The target is a universal stress protein from Alphaproteobacteria.

Target sequence: MYKHIMICTDGSELADKGVEHGLALAGQLGAKVTVLSVTEPLEPHVIQAAIHAGVDDPVIRYDQQIDEEMQRRFATITERAASYGVPLELVHEIDDFPAETIVRSARLKDCDLIVMSSHGRRGVQRLLLGSQTAEVVTHSQIPVLIVR

Starting binder sequence: MTKYALALDEEGELAFIRIDEDGTQRITRLSRDPIEIDGRNLIPLYLTKKTVTFRDVETGELVVIDKEKVAENLRKKKPSTKFDGYDAYWLNN

Computed backbone of the complex, before any changes:
Amino acid sequence: MYKHIMICTDGSELADKGVEHGLALAGQLGAKVTVLSVTEPLEPHVIQAAIHAGVDDPVIRYDQQIDEEMQRRFATITERAASYGVPLELVHEIDDFPAETIVRSARLKDCDLIVMSSHGRRGVQRLLLGSQTAEVVTHSQIPVLIVR
Amino acid sequence: MTKYALALDEEGELAFIRIDEDGTQRITRLSRDPIEIDGRNLIPLYLTKKTVTFRDVETGELVVIDKEKVAENLRKKKPSTKFDGYDAYWLNN
Repeated sequence: MYKHIMICTDGSELADKGVEHGLALAGQLGAKVTVLSVTEPLEPHVIQAAIHAGVDDPVIRYDQQIDEEMQRRFATITERAASYGVPLELVHEIDDFPAETIVRSARLKDCDLIVMSSHGRRGVQRLLLGSQTAEVVTHSQIPVLIVR
Repeated sequence: MTKYALALDEEGELAFIRIDEDGTQRITRLSRDPIEIDGRNLIPLYLTKKTVTFRDVETGELVVIDKEKVAENLRKKKPSTKFDGYDAYWLNN
């Protein structure tokens, strides 16, 4: 069945359900897991405004803040993965296009399942699926398990 | 020891890879670490569809380079190794 599961999370409470479900499934299947978090870089307008306001090296400051957040997120997931006995790979990708990144990363890592929540951090709960999740489902060439 | 690579995926797209001591990977289509291009130490700031904009560490000037030219320069400098689906050019050795 599945041998390499990609679990995508943006750190939201809804994404935590996806992480728990994906880890439990991987534990039952003896699959390895890649956990992927995608963040977006600062937009050029934000960079230029920060420089104009006298902020030194705003890209470096932002990057450090995001690294600290990723360290906390991944530490929590590592603790949970230990209880399931799941081999874990932790990946943070920085790109403007999260859905495209998820699909590409799953292909490059040779994953055979993507697990993600129905909505992300910025999702509108009235919609059936968040825009990034819908885009992944539309473009993925491998199964996508959506956790609600 | 943290390791760094410039890498090309199977489509020739540029990525920067950092692997921390605990094995955690950070993969950026933009690197925050300086890279050397044509004798300049450049920090990538942002991407457009076709270009990478850098800041020169020594002069502070903005330098705009086509993504295709960055990839071409990588292919010429060192033999790659495979890292997943990437051709990776490690910078720490």

All structures and binding outcomes here are predicted by computation, and none comes from an assay.

The first variant makes the edits D9W and Q25Y. Predicted affinity for the target: much worse. In the starting binder, Asp9 rests against target Leu108, while Gln25, on the third strand, hydrogen-bonds to target Glu89 and Lys109. The variant has no reliable placement on the target. Either large ring may crowd its site.

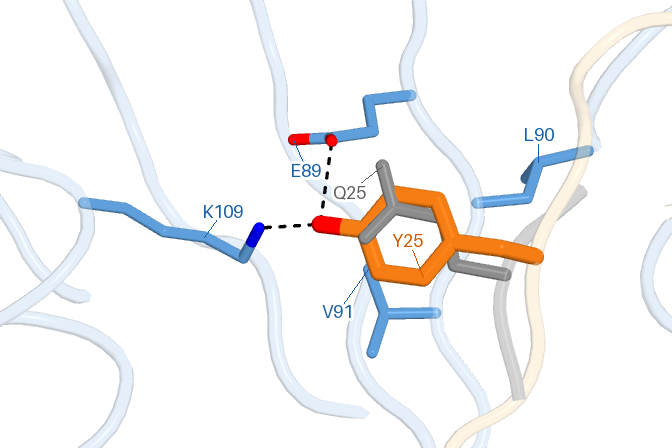
Q25Y near target Glu89, Leu90, Val91 and Lys109, with the old side chain gray, the new one orange and target residues blue. The close-ups each come from a single predicted structure, whose polar contacts are dashed; the text follows the consensus of the predictions, so the two can differ.

R26K with G85M is expected to weaken the complex. Binder Arg26 forms a salt bridge with target Asp67 and lies against His92 and Ile94, while the backbone of binder Gly85 hydrogen-bonds to target Leu108. The edited binder cannot be placed with confidence. Lysine keeps the charge but lacks arginine's broad, flat tip, and methionine may not suit a loop shaped around glycine.

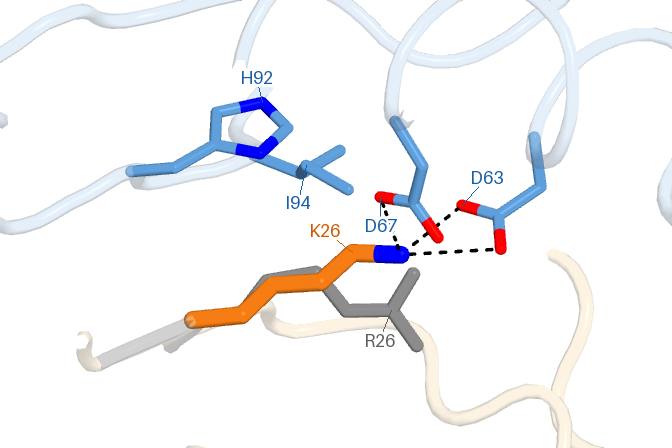
R26K near target Asp63, Asp67, His92 and Ile94.

In the variant with E13R and A15Y, the modelled bond with the target is stronger than in the running best. Neither position, on the binder's second strand, had a lasting contact. Now Arg13 pairs with target Glu100, and Tyr15 lies against target Arg104 and hydrogen-bonds to it. The binder shifts: its Tyr86 also bonds to Arg104, and its Arg32 leaves target Val59 and Asp63. Complementing two charged residues on one target helix probably explains the gain, and both edits are carried forward.

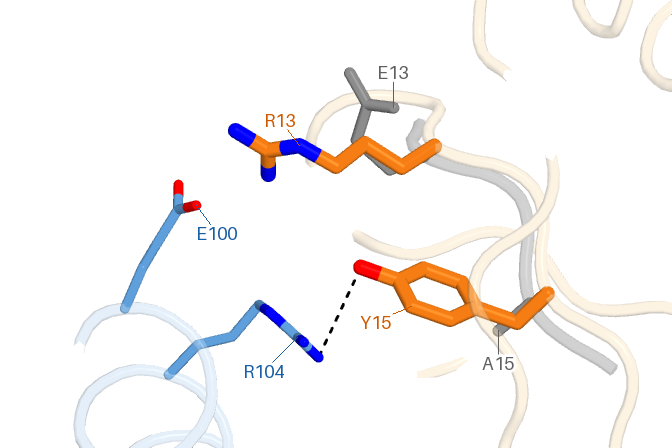
E13R and A15Y with target Glu100 and Arg104.

Compared with the running best, D22N, T28Q and L62F produce roughly equivalent predicted binding. Binder loop positions 22 and 62 make no lasting contact before or after. Gln28 rests on target Ile94 as threonine did, although binder Arg26 slips off target His92. The edits add nothing new to the interface and are not kept.

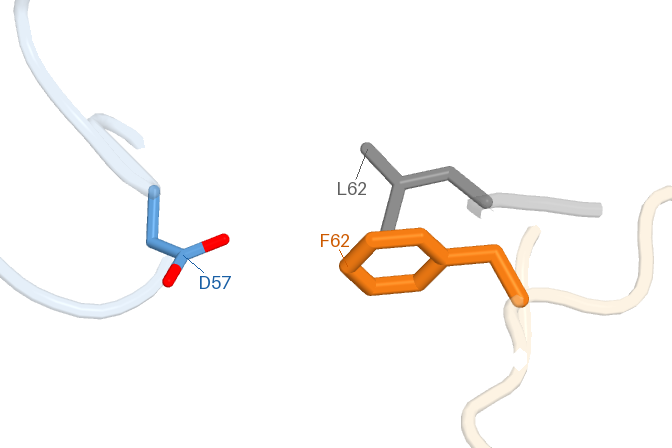
L62F near target Asp57, with the old binder overlaid on the new pose.

Next come Q25H and R29H. Predicted affinity: much worse. Binder Gln25 bonds to target Glu89 and Lys109, and binder Arg29 now forms salt bridges with target Asp95 and Glu100. With the histidines, no dependable complex emerges. Histidine is shorter and mostly uncharged, so it probably reproduces these polar links poorly.

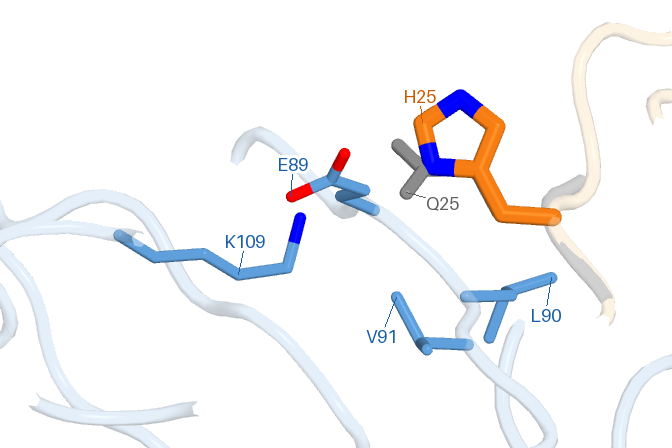
Q25H near target Glu89, Leu90, Val91 and Lys109.

G23L with R55Y is expected to leave the strength of the complex about unchanged. Binder position 23 only grazes target Leu90, whether glycine or leucine, and loop position 55 has no steady partner either way. The binder shifts, but the added hydrophobic surface apparently finds little to cover. The running best stands.

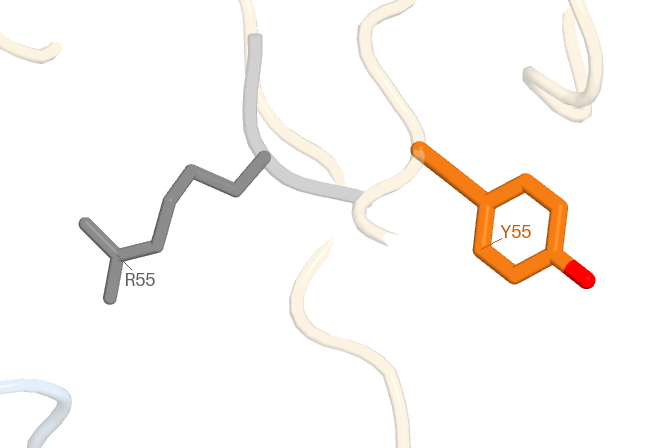
R55Y, with the old binder overlaid on the new pose and no target residue near enough to draw.

In the variant with Q25L and Y86K, the computed bond is weaker than in the running best. Binder Leu25 keeps the backbone hydrogen bonds to target Leu90 and His92 and still touches Val91, but its side chain cannot bond to Glu89 or Lys109. On the binder's fifth strand, Lys86 loses the tyrosine's bond to target Arg104 and only brushes Leu108. Binder Tyr15 also stops leaning on Arg104. Strand pairing survives, so the cost likely lies in the side chains.

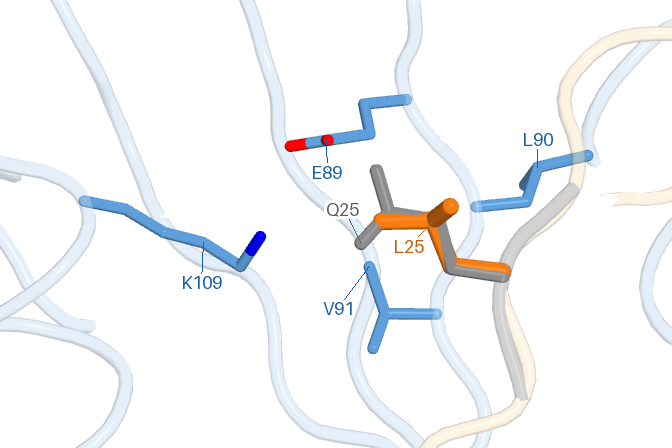
Q25L near target Glu89, Leu90, Val91 and Lys109.

Against the running best, R26Y, T48I and Y86T produce far looser predicted binding. Binder Arg26 pairs with target Asp63 and Asp67, Tyr86 holds target Arg104 and Leu108, and Thr48 has no regular partner. The variant's position on the target is uncertain. Losing the charge at 26 and the ring at 86 is a plausible cause.

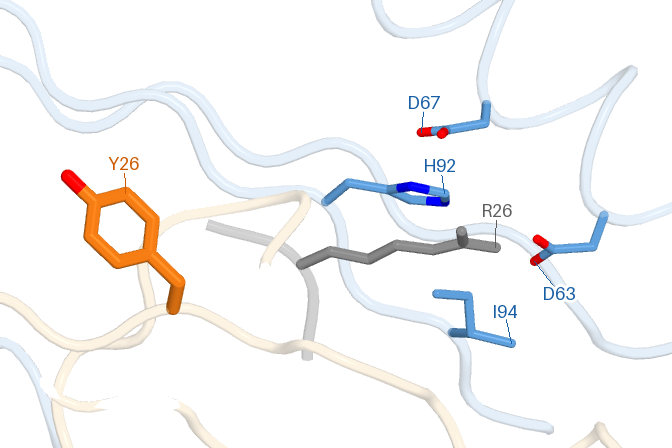
R26Y near target Asp63, Asp67, His92 and Ile94, with the variant overlaid on the earlier pose.

The next edits are R29H and G85I. Predicted affinity: much worse. Binder Arg29 bridges target Asp95 and Glu100, while Gly85 now just skims target Leu108. No trustworthy arrangement is found after the edits. Both variants with His29 fare badly, which suggests a need for positive charge here, though branched isoleucine could also strain the loop.

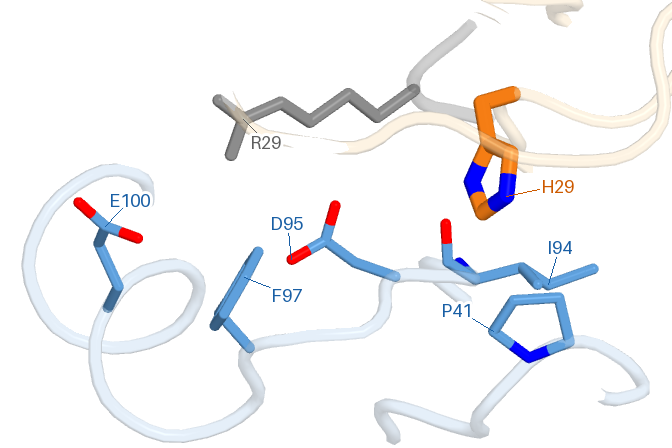
R29H near target Pro41, Ile94, Asp95, Phe97 and Glu100.

E10V with I27V is expected to weaken the complex. Binder Val27 preserves isoleucine's backbone bonds to target His92 and Ile94 and its contact with Glu93. In a binder loop, Val10 gives up the glutamate's salt bridge to target Arg107. That is the likelier cost, and a renewed contact between binder Arg32 and target Asp63 does not appear to repay it.

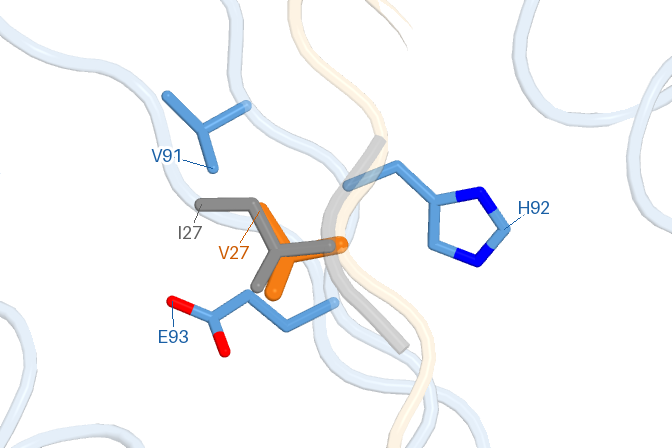
I27V near target Val91, His92 and Glu93.

In the variant with R18H and T48R, the modelled bond is far weaker than in the running best. On the binder's second strand, His18 loses the arginine's salt bridge to target Asp67, and loop residue Arg48 finds no partner. Binder Arg26 also lets go of target Asp63, and Tyr86 of target Arg104. Positive charge seems useful only where it meets an acidic group.

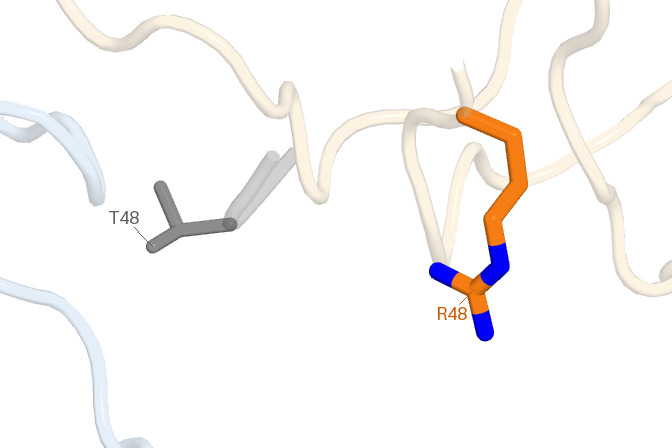
T48R, with the old binder overlaid on the new pose and no target residue near enough to draw.

Compared with the running best, L47A, L62F and K67A produce far tighter predicted binding. None of these binder loop positions had a steady contact, and the alanines still have none. Phe62, however, now lies against Gln48, Ile51 and His52 on a target helix. Binder Leu45 and Arg55 also reach Gln48, and Arg32 pairs with target Asp96, while Arg26 loses target Asp67. L62F made no such contact in its earlier variant, so the smaller alanines may let the loops settle and bring the ring into reach. All three edits are carried forward.

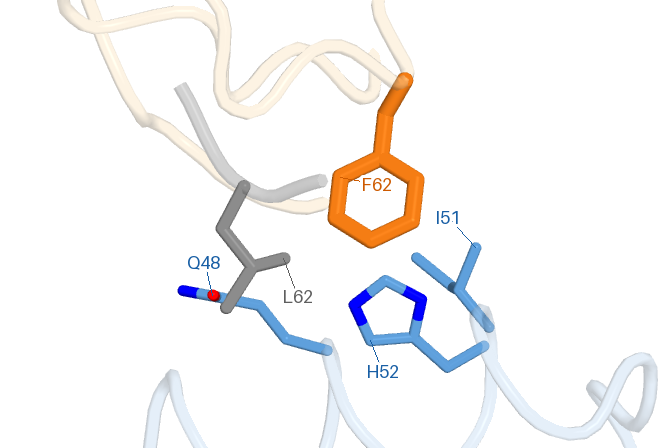
L62F with target Gln48, Ile51 and His52, with the old binder overlaid on the new pose.

Now take Q25M, R26M and R29Q. Predicted affinity: much worse. The binder's third strand keeps its backbone pairing, but Met25 loses the hydrogen bonds to target Glu89 and Lys109, Met26 loses target Asp63 and His92, and Gln29 cannot form salt bridges with target Asp95 and Glu100. Binder Tyr15 and Tyr86 also release target Arg104. New contacts from binder Leu45 and Tyr46 to target Pro44 and Ile60 seem a poor exchange for this polar network.

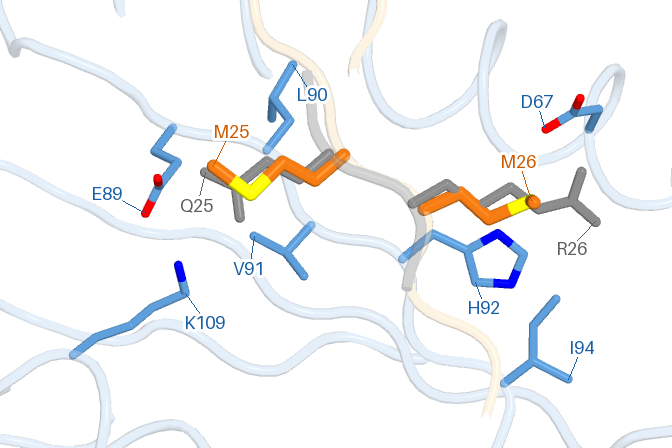
Q25M and R26M near target Asp67, Glu89, Leu90, Val91, His92, Ile94 and Lys109.

Q25L with P79K is expected to weaken the complex. Binder Leu25 again keeps the backbone pairing but lacks the bonds to target Glu89 and Lys109. Loop position 79 has no lasting contact either way, though losing proline may make the loop more flexible. The binder shifts, parting its Arg32 from target Asp96 and its Leu45 and Arg55 from target Gln48.

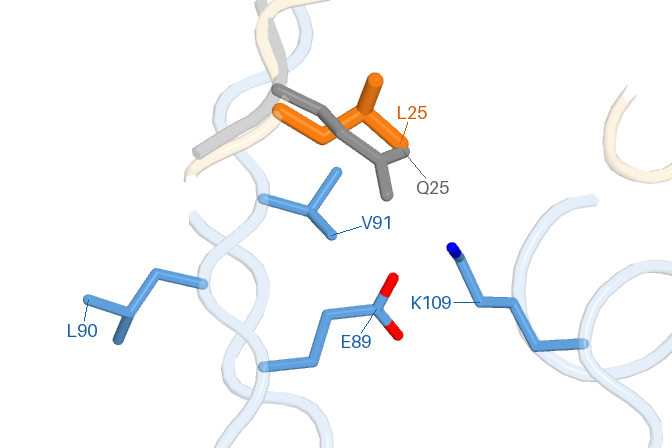
Q25L beside target Glu89, Leu90, Val91 and Lys109.

In the variant with R18S, R32Y and Y86N, the computed bond is far weaker than in the running best. Binder Arg18 pairs with target Asp67, Arg32 with target Asp96 while touching Phe97, and Tyr86 holds target Arg104 and Leu108. The variant has no convincing docked position, plausibly because anchors at separate sites go together.

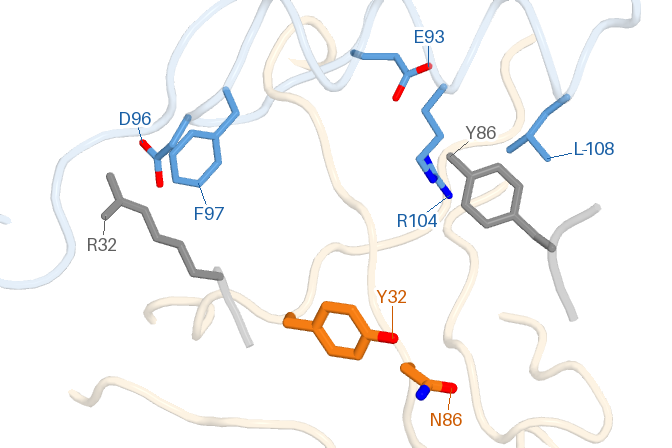
Y86N and R32Y near target Glu93, Asp96, Phe97, Arg104 and Leu108, with the variant overlaid on the earlier pose.

The best design overall carries E13R, A15Y, L47A, L62F and K67A. It has a confidently modelled interface and is predicted to bind far better than the start.

Final binder sequence: MTKYALALDEEGRLYFIRIDEDGTQRITRLSRDPIEIDGRNLIPLYATKKTVTFRDVETGEFVVIDAEKVAENLRKKKPSTKFDGYDAYWLNN

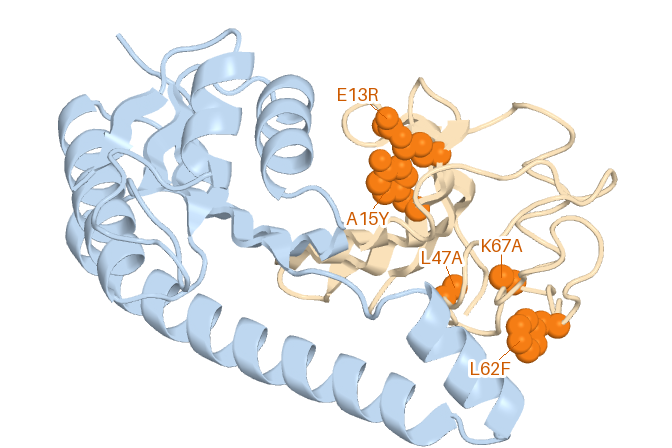
The final complex, with the target pale blue, the binder pale orange and the changed side chains as orange spheres.

The predictions favor a binder whose residues 25 to 29 pair, backbone to backbone, with target Leu90, His92 and Ile94. Position 25 prefers glutamine, whose amide can both donate and accept hydrogen bonds between target Glu89 and Lys109. Binder arginines suit the target's acidic groups: 13 for Glu100, 18 for Asp67, 26 for Asp63, 29 for Asp95 and Glu100, and 32 for Asp96. The target's basic helix is matched by binder Glu10 at Arg107, Tyr15 at Arg104, and Tyr86 at Arg104 and Leu108. An aromatic ring at binder position 62, together with alanines at 47 and 67, extends the interface to target Gln48, Ile51 and His52.

The predictions disfavor trading these polar anchors for shorter or nonpolar side chains, or replacing binder Gly85 with something bulky, and they offer nothing for added bulk that reaches no partner. Since every variant combines edits, these preferences are inferences, and no single edit's contribution is isolated.